Tuning an antibody against a FadR family regulator

The surface this antibody covers is mostly helical: a stretch of small and oily side chains with polar and charged ones along its edge, extending onto nearby loops and a short strand. It belongs to a FadR family transcriptional regulator from Nordella sp. HKS 07. All structures and binding effects here are computed, not measured, and may be mistaken.

Target sequence: MRQVSERTARKSKVKLQAIAGALQPVNAGVAQSVVEQILDLVRTGMLRSGDRLPSERELIEILNISRPSLREAIRALSTLGVVETHHGGGGLCHRP

Starting antibody Fv: VH: QVQLVQSGAEVKKPGASVKVSCKASGYTSPYYSVHWVRQAPGQGLEWIGKIRPDDGKTHFNQKFEDRATLTVDRSTSTVYMELSSLRSEDTAVYYCAKVEILGSVYWGQGTTVTVSS VL: DIQMTQSPSSLSASVGDRVTITCRTSGNILGLLAWYQQKPGKAPKLLIYNARRLQDAVPSRFSGSGSGTDYTLTISSLQPEDFATYYCQHTFKPPSTFGGGTKVEIK

Co-folded model of the target and the binder:
């Protein structure tokens, strides 16, 4: 029981790091590029149902974008049903 | 190969209602919405509304909000669009479209609804 | 509501021509735009989704581009089967409105 839980937690952390590493900084045009990159991660199977995305702060740093641009992208993805926010405001995941 | 099959043509009098069915078959992604779109003769495409089959959540074009109803029967993978208080300007071909969350879209063959007195 | 302005409303072209159709939106739709081809008596057919992704089995002479509020469908070398009406649509937020259409006719 405990051994299985720890393996599941470690797999989740490795997956989150792989997702973060697949994202690329954007240069311009900015919220749209975020939408495209997240949809591509879903399309390729890198981001699967229930997976977490990096935090908003981490995404801003990884993608090199403003917070308003990120929030615009996240709002559009949430409207599409691709992601949802967790209670507490810090977490995003692909809709289960 | 995804297929959406719609019910057959309807002829209605003004004031009546029409209910059009849309059944999905073949391989399909589990995350999608079914949209309803109409096209009057010689006209462009007009969005009516959508339904998410997994929870029944709907959105409507404000123009149709008081007359259109969307429902789903999950056991048969069938979505229904009902339009009430029909007028002659409701004469159109009515389409259902499966819109997957990643952006792919598959259309039904269309259902002609004619409203005439 | 997002308004979709498609231009031109019609055009005449010859086989082999490069054809460009534009779609402008009243607000940023973040690339959540589809292009459809429709022939008389038929349902629309998806060509391009998410602004620039080619749908399976659609010929590579079709391409899409654009960002923000400005989007373009290009047919690099028009073929006889490409004479049809083309529509853009956004899926950014309900209502998912369509452009007015562009009829491509033989010259």
């Amino acid at each position: 029981m405990r051994q299985v839980s720890e393996r599941t937690a470690r797999k989740s952390k490795v997956k989150l790091q792989a997702i973060a590493g697949a994202l690329q900084p954007v240069n311009a045009g900015v919220a749209q590029s975020v939408v495209e990159q997240i949809l591509d991660l879903v399309r390729t199977g890198m981001l699967r149902s229930g997976d977490r995305l990096p935090s908003e702060r981490e995404l801003i740093e990884i993608l090199n974008i403003s917070r308003p641009s990120l929030r615009e992208a996240i709002r559009a993805l949430s409207t599409l049903g691709v992601v949802e926010t967790h209670h507490g405001g810090g977490g995003l995941c692909h809709r289960p | 190969q995804v297929q959406l099959v719609q019910s057959g043509a309807e002829v209605k009098k003004p004031g009546a209602s029409v209910k059009v069915s849309c059944k999905a078959s073949g391989y399909t992604s589990p995350y999608y919405s079914v949209h309803w779109v109409r096209q009057a003769p010689g006209q462009g495409l007009e969005w009516i509304g959508k339904i998410r089959p997994d929870d029944g959540k709907t959105h409507f074009n404000q123009k149709f909000e008081d007359r259109a109803t969307l429902t789903v029967d999950r056991s048969t993978s069938t979505v229904y669009m009902e339009l009430s208080s029909l007028r002659s300007e409701d004469t159109a071909v009515y389409y259902c479209a499966k819109v997957e969350i990643l952006g792919s879209v598959y259309w039904g063959q269309g259902t002609t609804v004619t409203v005439s007195s | 509501d997002i308004q979709m302005t498609q231009s031109p409303s019609s055009l005449s072209a010859s086989v082999g021509d490069r054809v460009t159709i534009t779609c402008r939106t009243s607000g940023n739709i973040l690339g959540l735009l589809a292009w459809y081809q429709q022939k008389p008596g038929k349902a629309p057919k998806l060509l391009i989704y998410n602004a620039r992704r080619l749908q399976d089995a659609v010929p590579s002479r079709f391409s899409g581009s654009g960002s923000g509020t400005d989007y373009t469908l290009t047919i690099s070398s028009l073929q006889p089967e490409d004479f049809a009406t083309y529509y853009c649509q956004h899926t950014f937020k309900p209502p998912s409105t369509f452009g007015g259409g562009t009829k491509v006719e033989i010259k």

Numbering runs sequentially along each chain. Antibody residues are marked heavy or light, and all others belong to the target. Each design is compared with the working design, the best one up to that point.

1. Light threonine 91, in CDR-L3, just grazes the target's Leu80. How does changing it to tryptophan fare? About equally, by prediction, so the change is dropped. The big ring also only grazes Leu80, suggesting that its bulk finds little to fill. Nearby, light Leu32 gains contact with Val35.

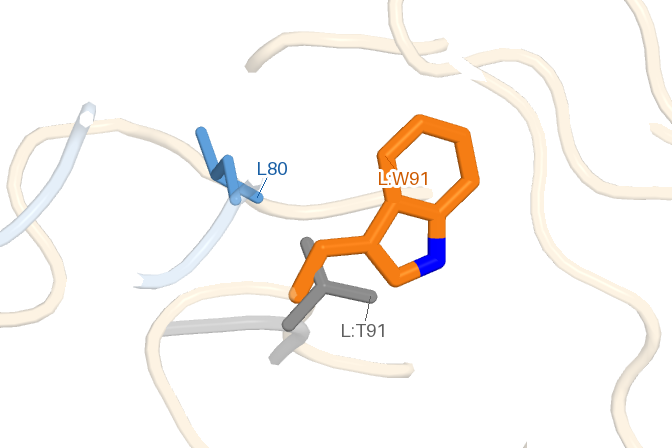
Light threonine 91 to tryptophan beside Leu80, with the old side chain gray, the new one orange and target residues blue. Only one of the repeated predictions is pictured each time, with dashes for its possible hydrogen bonds; the text follows the consensus of the predictions, so the two can differ.

2. Heavy Arg52 sits near the target's like-charged Arg95, and light Tyr49, in the framework, brushes Arg43. Does changing heavy arginine 52 to tyrosine and light tyrosine 49 to glutamine make the antibody stickier? No, it is predicted to be less sticky. Heavy Tyr52 skims Thr79 and Leu80, light Gln49 has no lasting contact, and light Arg53 loses its salt bridge to Asp40. Any relief from repulsion seems outweighed, though either change could be responsible.

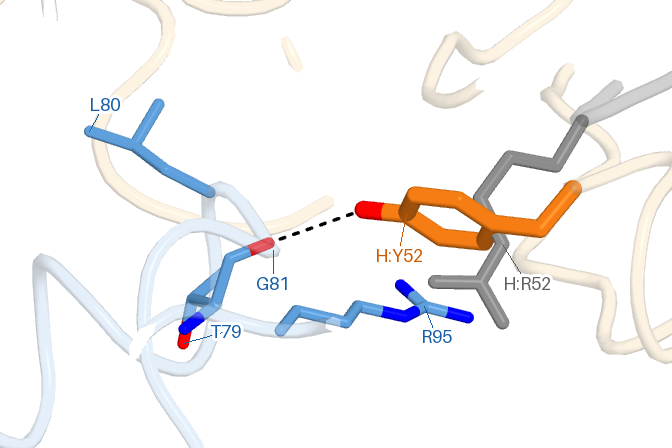
Heavy arginine 52 to tyrosine, with Thr79, Leu80, Gly81 and Arg95.

3. Heavy Asp54 forms a salt bridge with Arg95, while light Asn50 lightly touches Leu39 and Arg43. What is the verdict on heavy aspartate 54 to tyrosine with light asparagine 50 to glutamate: tighter, looser or the same? Much looser in the prediction, with no reliable placement on the target. One change removes a charge pair and the other adds an acid near the acidic Glu36 and Asp40, so both are plausible causes.

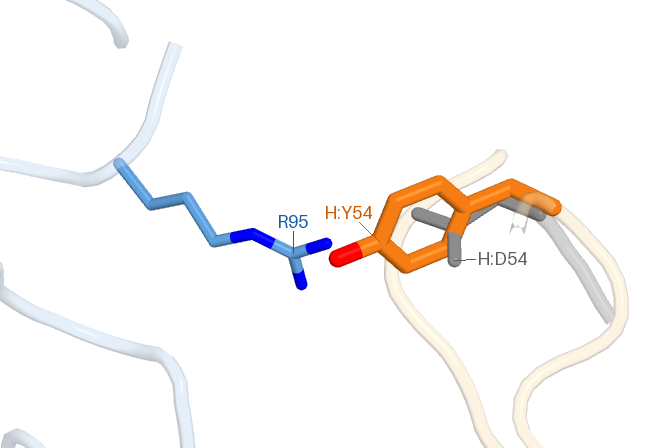
Heavy aspartate 54 to tyrosine near Arg95, overlaid on the working design's pose.

4. Light Gly31, in CDR-L1, makes a backbone hydrogen bond to Gln32. True or false: changing this glycine to threonine strengthens binding? False; predicted binding gets far weaker, and the antibody has no dependable pose. A branched side chain probably crowds the target helix, or prevents a backbone shape that glycine adopts easily.

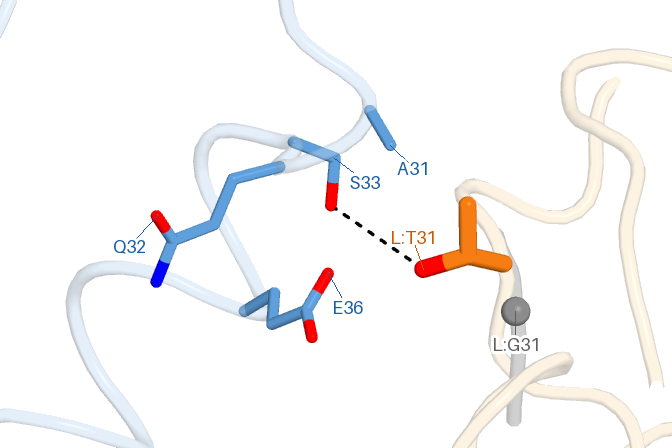
Light glycine 31 to threonine, with Ala31, Gln32, Ser33 and Glu36.

5. Heavy Leu102, in CDR-H3, rests against Val42 and Arg43. Is the target held more firmly after changing this leucine to arginine? No, the modelled hold is about as firm. The arginine still lies along Arg43 but gives up Val42. Elsewhere, heavy Tyr31 meets Ser49, light Tyr49 settles against Arg43 and light Leu32 reaches Val35, which may offset that loss.

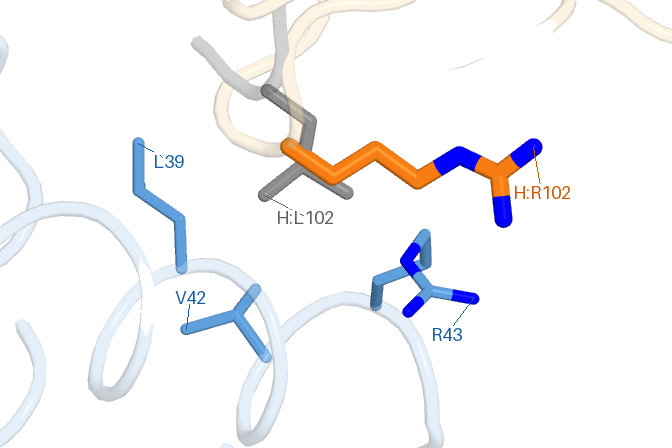
Heavy leucine 102 to arginine, with Leu39, Val42 and Arg43.

6. Heavy aspartate 54, the partner of Arg95, now changes to tyrosine alone. How does this compare with the working design? It is predicted to fare about equally, although the tyrosine makes no consistent target contact. The salt bridge therefore looks dispensable, and the collapse of design 3 probably comes from light Glu50, alone or in combination.

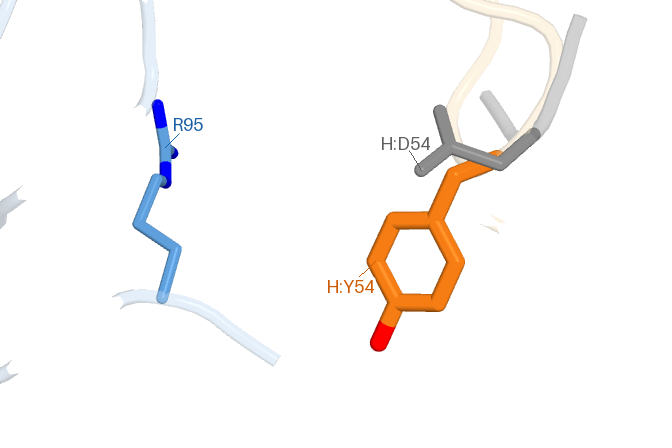
Heavy aspartate 54 to tyrosine, with Arg95.

7. Light Asn28 brushes Glu72, and light Tyr49 brushes Arg43. Do light asparagine 28 to serine and light tyrosine 49 to lysine make a stickier antibody? No, the computed result is less sticky. The serine keeps its faint touch, the lysine finds no regular partner, and the bridge from light Arg53 to Asp40 disappears. Design 2 shows a similar pattern, hinting that the tyrosine ring supports this patch, though neither design tests it alone.

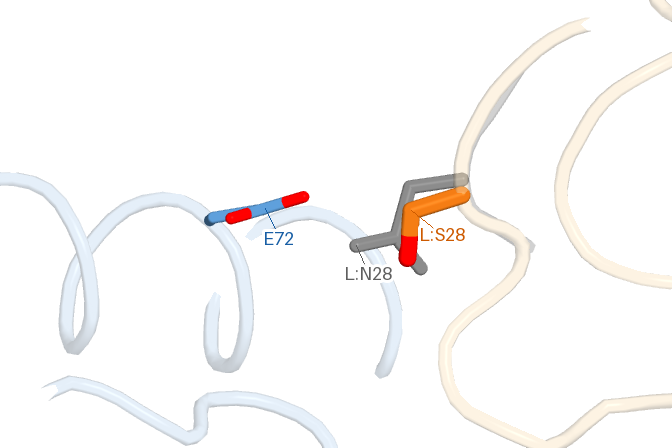
Light asparagine 28 to serine, with Glu72.

8. Heavy Pro30, in CDR-H1, has no persistent contact with the target. Is binding tighter, looser or the same when this proline becomes threonine? The same, as modelled. Threonine also stays clear of the target, which likely explains the indifference. Heavy Asp55 gains a salt bridge to Arg95, to no evident benefit. The starting antibody remains the working design.

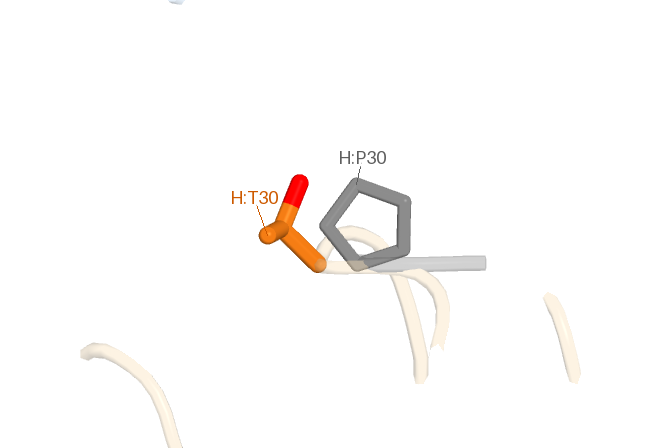
Heavy proline 30 to threonine, with no target residue near enough to draw.

9. Light threonine 91, at the fringe of Leu80, changes to histidine. True or false: this strengthens binding? True, predicted binding improves, and this becomes the working design. The contacts do not say why. Histidine only grazes Leu80, and the added contact between light Leu32 and Val35 also appears in designs that gain nothing. A medium-sized polar ring may support the loop better than threonine or tryptophan.

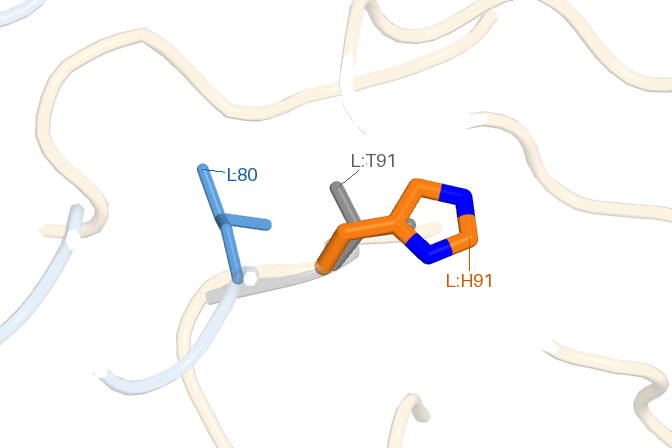
Light threonine 91 to histidine, with Leu80.

10. In the working design, heavy Tyr31 hydrogen-bonds to Ser49 and leans on Pro96, while heavy Leu102 covers Val42 and Arg43. Do heavy tyrosine 31 to methionine and heavy leucine 102 to valine hold the target more firmly? Yes, more firmly by prediction, and both carry forward. Methionine lies against His94 and Arg95, and valine keeps the leucine's partners. A flexible chain may follow the strand better than a rigid ring, but the credit cannot be divided between the changes.

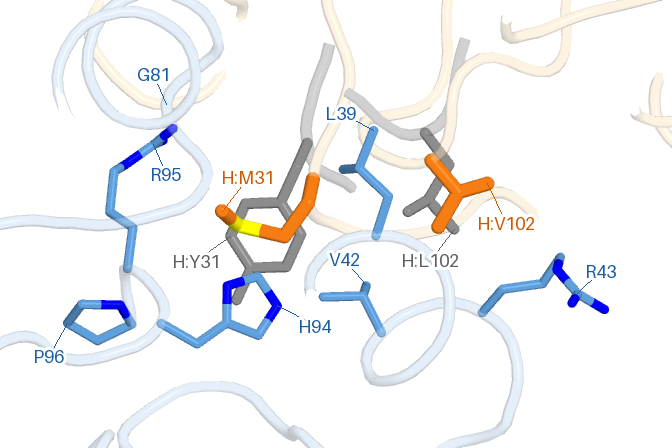
Heavy tyrosine 31 to methionine and leucine 102 to valine, with Leu39, Val42, Arg43, Gly81, His94, Arg95 and Pro96.

11. Heavy Asp54 still pairs with Arg95. How does changing this aspartate to glutamate fare? About equally in the model, so aspartate stays. The longer acid keeps the salt bridge, and heavy Met31 adds contact with Pro96. With tyrosine also tolerated earlier, this position seems to contribute little.

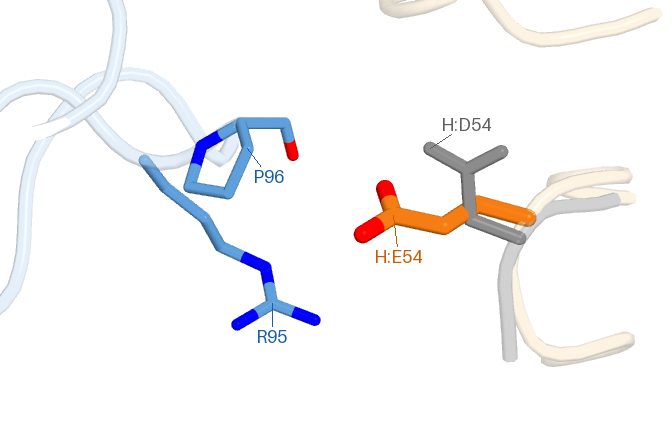
Heavy aspartate 54 to glutamate, with Arg95 and Pro96.

12. In CDR-H3, heavy Ile101 sits against Val82, and heavy Val102 against Val42 and Arg43. Is the antibody stickier with heavy isoleucine 101 changed to serine and valine 102 back to leucine? No, it is expected to be far less sticky. Leucine keeps the same partners, but serine only skims Leu39, Leu80 and Val82. Since earlier working designs accommodate the leucine, the likelier cause is a small polar group leaving this oily patch unfilled.

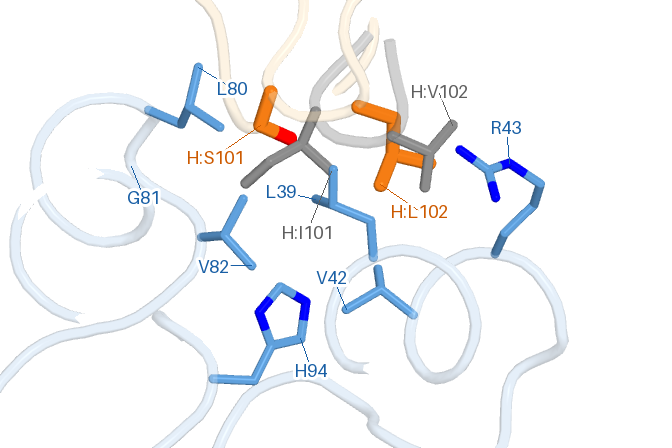
Heavy isoleucine 101 to serine and valine 102 to leucine, with Leu39, Val42, Arg43, Leu80, Gly81, Val82 and His94.

13. Light Leu30 nestles among Ala31, Gln32, Val35 and Glu72. Tighter, looser or the same when this leucine becomes arginine? Far looser, the prediction says, and no convincing bound arrangement emerges. Glu72 might look like a partner for arginine, but a long, charged side chain probably fits poorly against the nonpolar Ala31 and Val35.

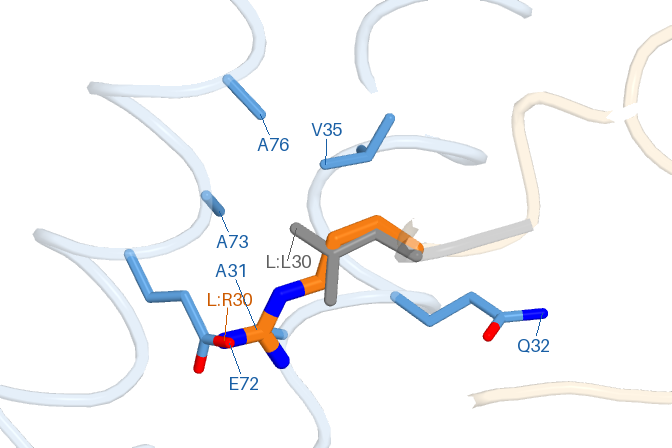
Light leucine 30 to arginine, overlaid on the working design's pose, with Ala31, Gln32, Val35, Glu72, Ala73 and Ala76.

14. The same light leucine 30, lodged between the target's helices, changes to threonine. True or false: binding strengthens? False; computed binding is far weaker. Threonine retains Gln32 but loses Ala31, Val35 and Glu72. Taken with the arginine result, this suggests the site needs both leucine's reach and its oily character.

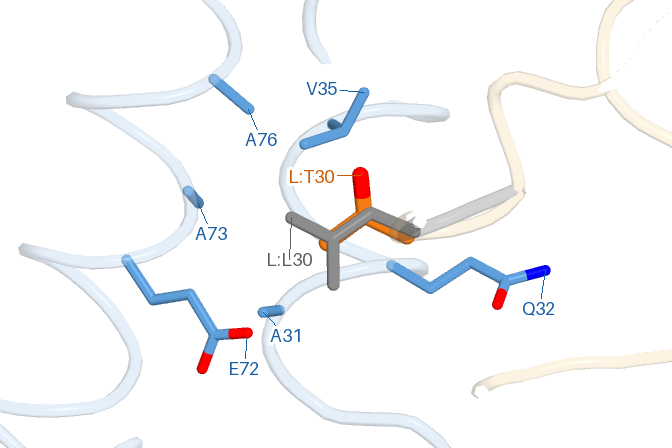
Light leucine 30 to threonine, with Ala31, Gln32, Val35, Glu72, Ala73 and Ala76.

15. Light Arg52, in CDR-L2, forms a salt bridge with Glu36. Does changing this arginine to asparagine leave the target more firmly bound? No, just as firmly in the model, and arginine stays. Asparagine hydrogen-bonds to Glu36, which apparently suffices. Light Arg53 also loses its bridge to Asp40, so that loss alone is unlikely to explain designs 2 and 7.

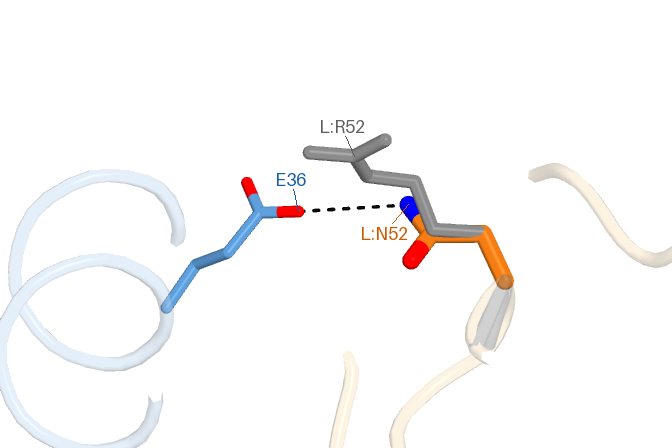
Light arginine 52 to asparagine, with Glu36.

16. Light Lys93, in CDR-L3, makes glancing contact with Thr79. How does changing this lysine to glutamate fare against the working design? It is predicted to fare better, and the change is kept. Glutamate touches Thr79 just as lightly, so the contacts offer no explanation. Reversing the charge may suit a target rich in arginine.

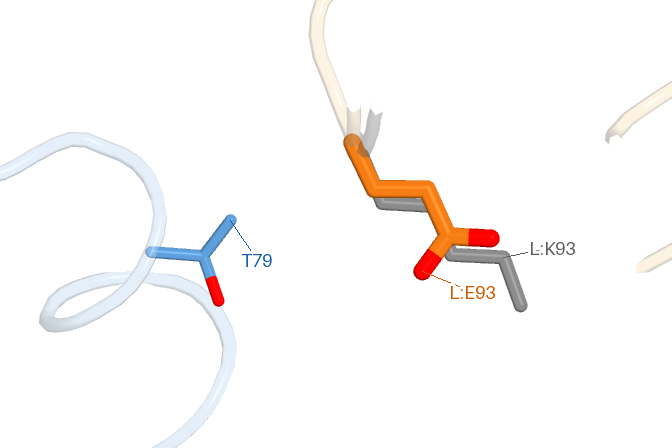
Light lysine 93 to glutamate, with Thr79.

Design 16 is the best overall and is predicted to bind far better than the start. It combines heavy tyrosine 31 to methionine, heavy leucine 102 to valine, light threonine 91 to histidine and light lysine 93 to glutamate.

Final antibody Fv: VH: QVQLVQSGAEVKKPGASVKVSCKASGYTSPMYSVHWVRQAPGQGLEWIGKIRPDDGKTHFNQKFEDRATLTVDRSTSTVYMELSSLRSEDTAVYYCAKVEIVGSVYWGQGTTVTVSS VL: DIQMTQSPSSLSASVGDRVTITCRTSGNILGLLAWYQQKPGKAPKLLIYNARRLQDAVPSRFSGSGSGTDYTLTISSLQPEDFATYYCQHHFEPPSTFGGGTKVEIK

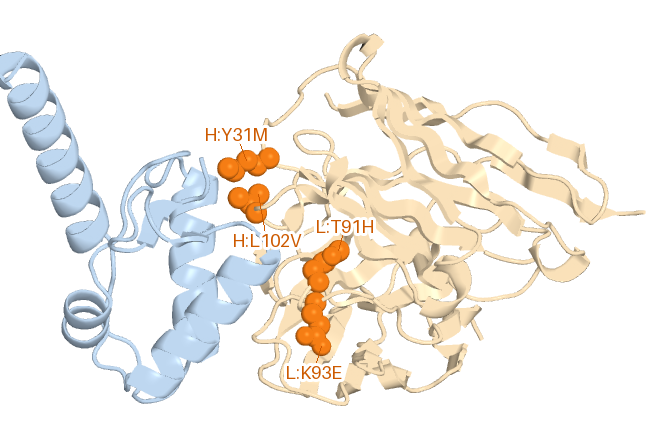
The final complex, with the target pale blue, the antibody pale orange and side chains that differ from the start as orange spheres.

So what does this target want? The predictions favor nonpolar side chains that fit its oily patches: light Leu30 against Ala31 and Val35, and probably heavy Ile101 against Gly81 and Val82. They also favor glycine at light 31, whose backbone meets Gln32 alongside light Gly66, Gly68 and Tyr71. Light Leu32 and Phe92 extend the cover over Val35, Leu80 and Ala76, though neither is varied here.

Around that core, the modelled preferences are histidine at light 91, glutamate at light 93, and heavy Met31 together with heavy Val102. The salt bridges tested look negotiable: light 52 accepts a neutral hydrogen-bonding partner for Glu36, and heavy 54 can do without Arg95. The predictions argue against arginine or threonine at light 30 and threonine at light 31. On evidence from paired changes only, they also discourage a small polar residue at heavy 101, an acid at light 50 and losing the ring of light Tyr49.